Researcher: The target is a META domain protein from Kingella, possibly just one domain of it, and the binder is a 68-residue minibinder.

Target: MLTKTMTLFSATLLLAACNSTAQSKPATPAQAAPAVQSAAPASIHQVWHLTELSGFKGDIPANAKMDWTKLPNSYAYMGCNHMNFHAQATSGSLKLGEMTSTIMLCENNQLEDAFTAAMKRVSRYEINGQTLILRGKNGVQIKFAPAQ

Starting design: NSNDIPLDPDIEYEVFIIPADEGPDGEPLEAFDATGMSRREIVELAERLKRENGVDPSQVIVKLHWSN

Backbone model:
């Protein structure tokens, strides 16, 4: 009879397992996510980058903009001349005053000319999310995104 | 060249000489009808007015009269 049997008592340490359930403390019962609300529409009083102009198929330069931070004083630059005009934007209605402009010759004035023609036809504005949209007769639209 | 195409004849254009310190809302010193001109013709008019009146280039502006 030469059988050496060592009985190994495995002391199971249970406490570490409890600690590895290392709860991120449920002491954050304020974990209820705050109700997500739709963001308020963007203010009209910002610098607007031109993104779309009805009937215009050419490239829109990255610096094509309309500055409405100082309404009723409005500024626009569509790749050549500096344009200034009054814009009264009230309750979705848009009334434009006379425009004054520098008078320079540039290689391509097509966007500036198209913008000027479209602005004559617009009479309404709206904000859709972050987009400013000017609207007029016969489906005329001018769309802008925030410049920043 | 788009600079030689007449501008929209339904838009009334004027070339103004303005006082140096009043900007475009001031009383013009002189005003010239430019309706139906091309952009090149308007620039040539403006350059002539600058030479004849001895004014700073910033004193010669274009105004357009649109209605919406």
């Amino acid at each position: 009879m030469l059988t050496k049997t060592m009985t190994l008592f495995s002391a199971t340490l249970l406490l570490a397992a409890c600690n590895s359930t290392a709860q991120s403390k449920p002491a954050t019962p304020a974990q209820a996510a705050p109700a997500v609300q739709s963001a308020a529409p963007a203010s009209i009083h910002q610098v607007w980058h031109l993104t779309e102009l009805s009937g215009f198929k050419g490239d829109i330069p990255a610096n094509a903009k309309m500055d409405w931070t100082k309404l009723p004083n409005s500024y626009a630059y569509m790749g050549c001349n500096h344009m200034n005009f009054h814009a009264q934007a009230t309750s979705g209605s848009l009334k434009l005053g006379e425009m004054t402009s520098t008078i320079m010759l540039c290689e391509n004035n097509q966007l500036e000319d198209a913008f000027t023609a479209a602005m004559k036809r617009v009479s309404r504005y709206e904000i859709n999310g972050q987009t400013l949209i000017l609207r007029g007769k016969n489906g005329v639209q001018i769309k802008f995104a925030p410049a920043q | 060249n788009s600079n030689d195409i007449p501008l929209d004849p339904d838009i009334e254009y004027e070339v103004f000489i303005i006082p140096a310190d009043e900007g475009p809302d001031g009383e013009p010193l002189e005003a010239f009808d430019a309706t139906g001109m091309s952009r090149r013709e308007i620039v040539e008019l403006a350059e002539r007015l600058k030479r004849e009146n001895g004014v700073d280039p910033s004193q010669v502006i274009v105004k357009l009269h649109w209605s919406n």

Where do they meet?

Modeller: Mainly at the target's strand from Gly97 to Thr102, the following loop with Ile103 and Leu105, and a helix carrying Glu112, Asp113 and Lys120. The binder pairs its third strand with that strand and rests its helix against the loop. Every residue we number above 68 is the target's. All structures and outcomes here are computed, not measured.

Researcher: With the start as the working design, what do I61V and S67P do?

Modeller: This mutant ties with it in silico, so neither replacement is kept. Valine at 61, in the third strand, meets the target's Thr100 as isoleucine does. Pro67 leans on Lys120, which serine only grazes.

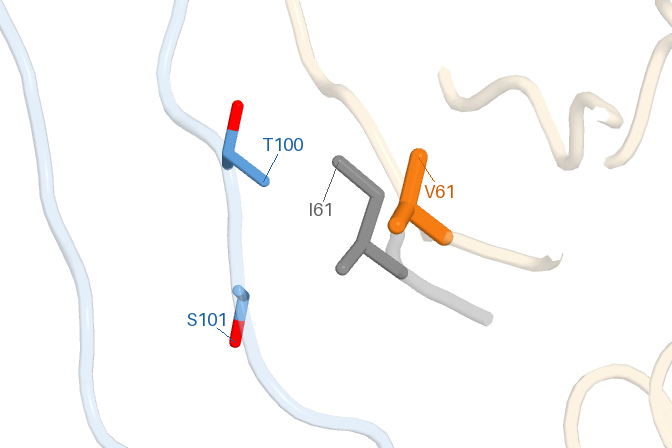
I61V beside Thr100 and Ser101, with the old side chain gray, the new one orange and target residues blue. In every panel, a dashed line is a polar contact in that particular model; a bond that most other predictions lack is treated as absent in the text.

Researcher: And L7M with L64N?

Modeller: Predicted binding is essentially unchanged. Either side chain at loop position 7 just brushes Asp113. Asn64 keeps leucine's packing and backbone hydrogen bond with Met99, a bond that needs no particular side chain.

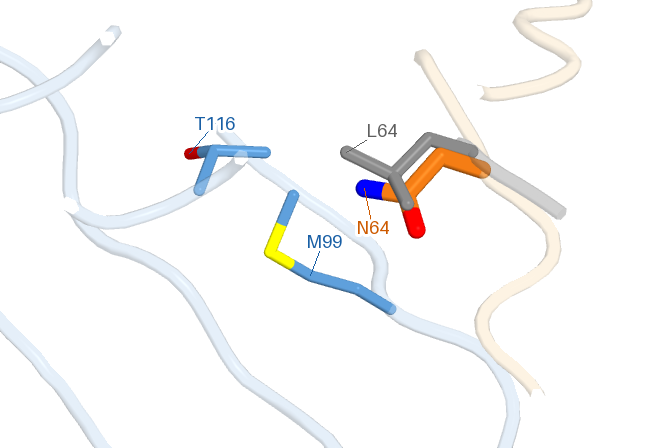
L64N with the target's Met99 and Thr116.

Researcher: What about N3T and L7F?

Modeller: The mutant underperforms in silico. Asn3, in the opening loop, lies against Leu105 and hydrogen-bonds to Asn109 and the Cys106 backbone. Threonine may be too short for that, but the mutant's placement is too uncertain to say.

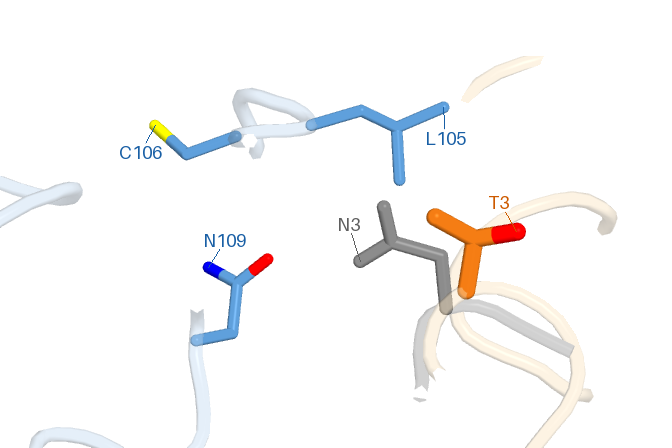
N3T near the target's Leu105, Cys106 and Asn109.

Researcher: Suppose I61V comes with H65F.

Modeller: The score is about level. Val61 again touches Thr100. Phe65 stays against Glu98 without histidine's hydrogen bond, suggesting that bond adds little.

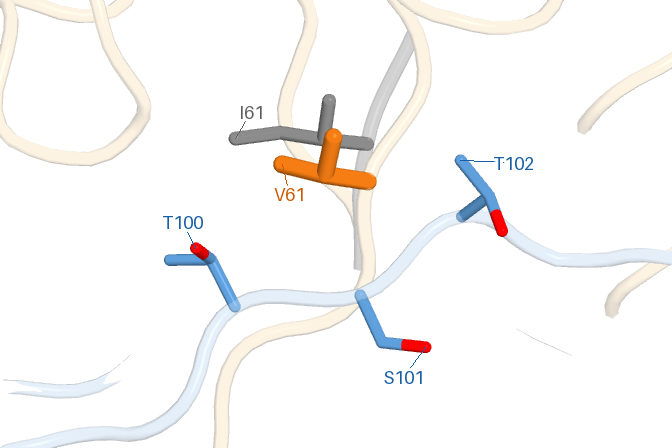
I61V alongside the target's Thr100, Ser101 and Thr102.

Researcher: How do N3D and D10L fare?

Modeller: They are predicted to diminish binding. Asp3 keeps the Leu105 and Asn109 contacts but loses the Cys106 bond, plausibly because it lacks asparagine's hydrogen-donating amide. Leu10 preserves its backbone bond to Lys120, though it could still share the blame.

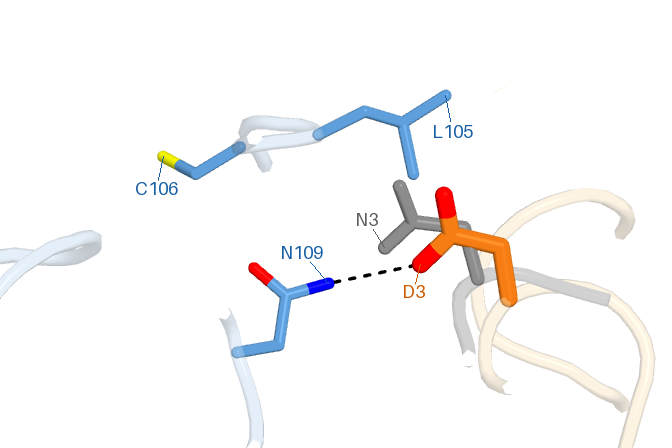
N3D with the target's Leu105, Cys106 and Asn109.

Researcher: What happens with V62F and K63W?

Modeller: This mutant is a far better predicted binder and becomes the working design. The pose shifts, and the strands pair differently: Leu64 moves its backbone bond from Met99 to Ser101 and gains Ile103. Phe62 gives up valine's bond to Ser101 and only skims Ile103. Position 63 trades lysine's salt bridge to Glu98 for tryptophan lying across Thr100, Ser101 and Thr102. A broad ring probably suits those small side chains.

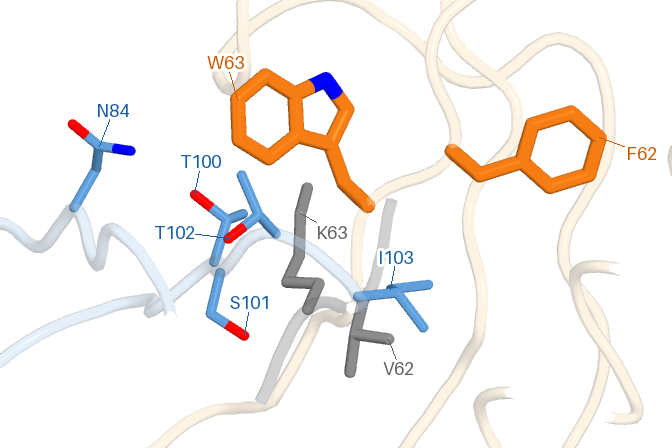
K63W and V62F near Thr100, Ser101, Thr102 and Ile103, with the old binder laid onto the new pose.

Researcher: And D25G with R39K?

Modeller: The pair outperforms the working design in silico and is carried forward. Lys39, in the helix, keeps arginine's salt bridges to Glu112 and Asp113, while Gly25 drops a faint loop contact with His86. These contacts don't explain the gain.

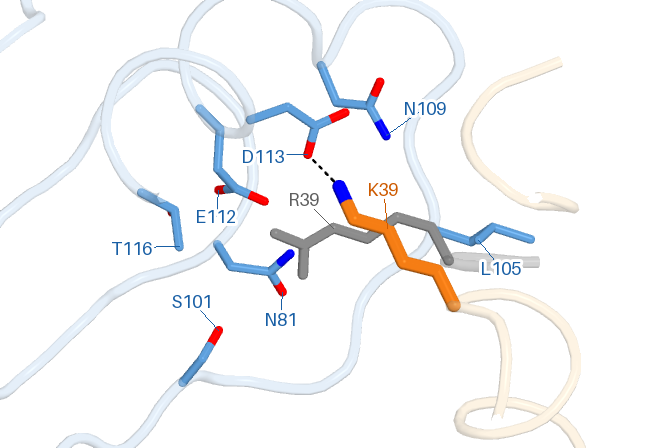
R39K facing the target's Glu112 and Asp113.

Researcher: What comes of D8W and W66N?

Modeller: Predicted binding falls sharply. Asn66 retains the backbone bond to Met99 but loses tryptophan's packing over Met99, Thr100 and Ser101, a likely cost. In the loop, Trp8 reaches Thr116 and Ala117, where aspartate only grazes Lys120. Either replacement could contribute.

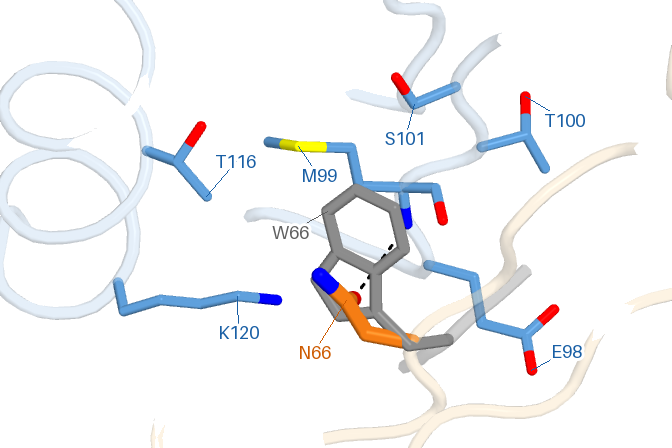
W66N beside the target's Met99, Thr100 and Ser101.

Researcher: How about E14V and F62V?

Modeller: That mutant is greatly inferior by the score. Position 14, in the first strand, makes no lasting target contact either way. Val62 bonds to Ser101 again and Leu64 to Met99, restoring the original pairing, while the binder's Val15 and Ile42 leave Ile103.

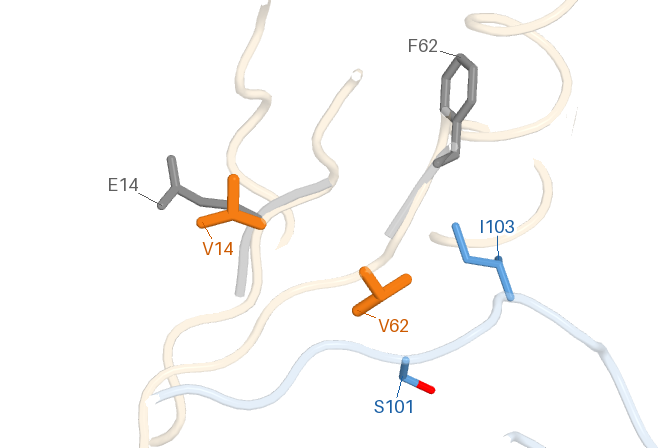
F62V and E14V, with the target's Ser101 and Ile103 drawn and the old binder laid onto the new pose.

Researcher: And F62V with K39R?

Modeller: It is a much poorer predicted binder. Arg39 keeps both salt bridges and adds contacts with Leu105 and Asn109, yet the strands slip back in the same way. Both mutants share F62V, so I infer that Phe62 holds the newer pose despite its light contact, and that Trp63 alone cannot.

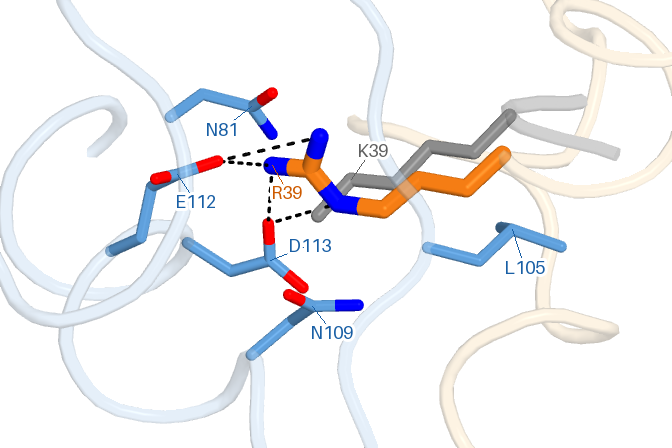
K39R among the target's Leu105, Asn109, Glu112 and Asp113.

Researcher: What do I42M and N68T do?

Modeller: Together they are predicted to diminish binding. Met42, in the helix, loses isoleucine's contact with Ile103, perhaps because a flexible chain fits less snugly than a branched one. The terminal Thr68 touches Met99 instead of Lys120, so the cause is ambiguous.

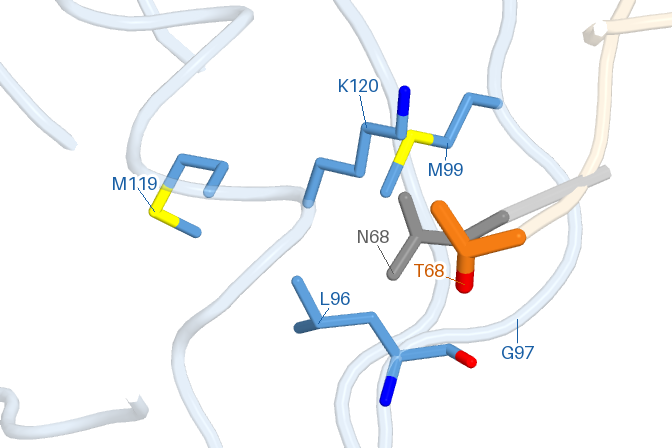
N68T near the target's Met99 and Lys120.

Researcher: And K50M with I61T?

Modeller: This mutant is superior by the score and becomes the working design. Helix position 50 stays clear of the target, and Thr61 just reaches Thr102, where isoleucine has no stable contact. Lys39 and Phe62 now settle against Ile103, so the benefit may be indirect.

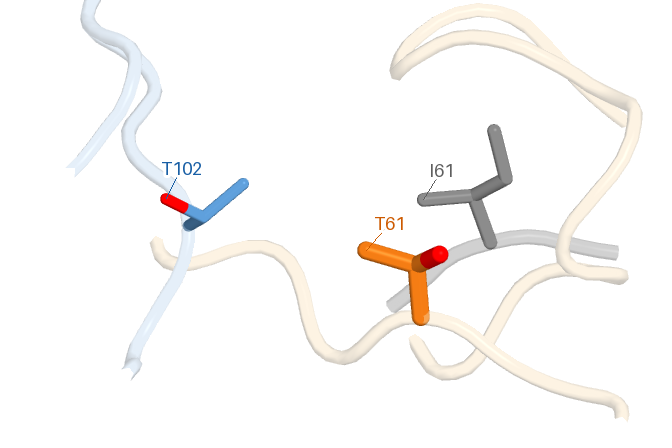
I61T beside the target's Thr102.

Researcher: How do R40I and H65L compare?

Modeller: They make no real predicted difference and are not kept. Ile40, in the helix, rests on Leu105, which arginine hardly reaches. Leu65 adds Glu98 to histidine's Thr100 contact. Extra packing here seems to bring little.

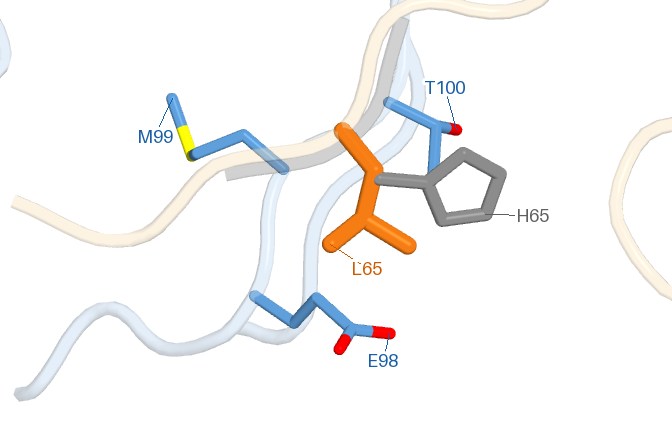
H65L with the target's Glu98, Met99 and Thr100.

Researcher: What about D8N and V43A?

Modeller: The mutant underperforms in silico. Asp8 by now forms a salt bridge with Lys120, which neutral asparagine cannot. In the helix, the smaller Ala43 keeps Leu105 but loses Ile103, and Lys39 leaves Ile103 too. Either lost charge or thinner packing could account for it.

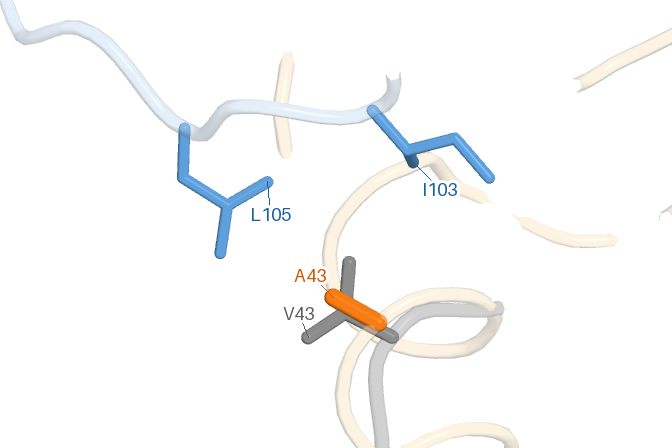
V43A facing the target's Ile103 and Leu105.

Researcher: And P24Y with L64H?

Modeller: These are predicted to diminish binding greatly. Tyr24, in a loop, touches Thr100 as proline does, and His64 keeps the Ser101 bond and Ile103 contact, so the contacts reveal little. A polar ring may suit Ile103 poorly. The tolerated Asn64 belongs to the earlier pose, facing Met99.

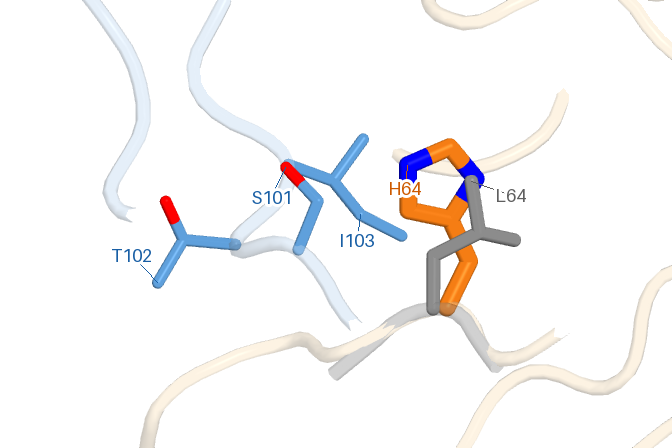
L64H beside the target's Ser101, Thr102 and Ile103.

Researcher: What happens with K39I and H65Y?

Modeller: The result is a poorer predicted binder. Ile39 still meets Ile103 but cannot form lysine's salt bridge to Glu112. Tyr65 lies on Thr100 like histidine. Since other replacements at 65 are tolerated, the missing charge is the likelier cause.

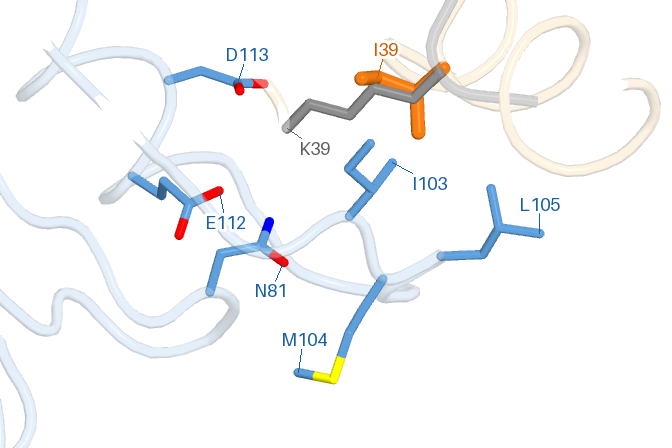
K39I near the target's Ile103, Glu112 and Asp113.

Researcher: Which design is best overall?

Modeller: The one carrying D25G, R39K, K50M, I61T, V62F and K63W. It far outperforms the start in silico, with a confidently predicted interface.

Final design: NSNDIPLDPDIEYEVFIIPADEGPGGEPLEAFDATGMSKREIVELAERLMRENGVDPSQVTFWLHWSN

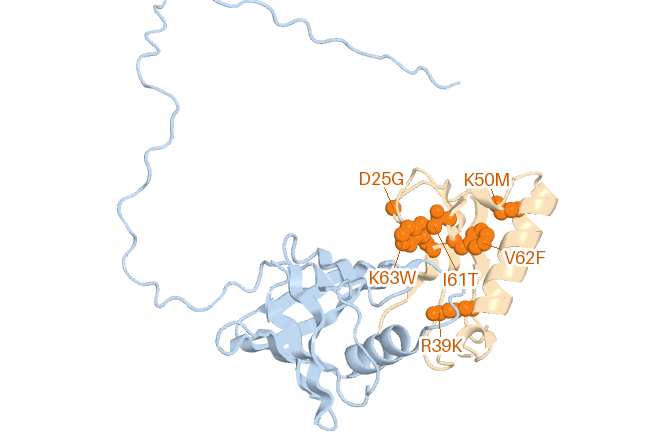
The final complex, with the target pale blue, the binder pale orange and side chains that differ from the start as orange spheres.

Researcher: So what does this target want?

Modeller: Replacements come in pairs, so individual roles are inferred. The predictions favor a strand whose backbone pairs with the target's Ser101 and Met99, with phenylalanine at 62 apparently setting the alignment and tryptophans at 63 and 66 covering the target strand. They favor nonpolar side chains around Ile103, from the binder's Ile42, Val43 and Leu64. Around that core, they favor a positive charge at 39 for Glu112, an acid at 8 for Lys120, and an amide at 3 for Cys106 and Asn109. Positions 40 and 65 look permissive. The changes to avoid are shrinking 62 or 66, thinning the packing on Ile103 or putting a polar ring against it, and removing those charges or that amide.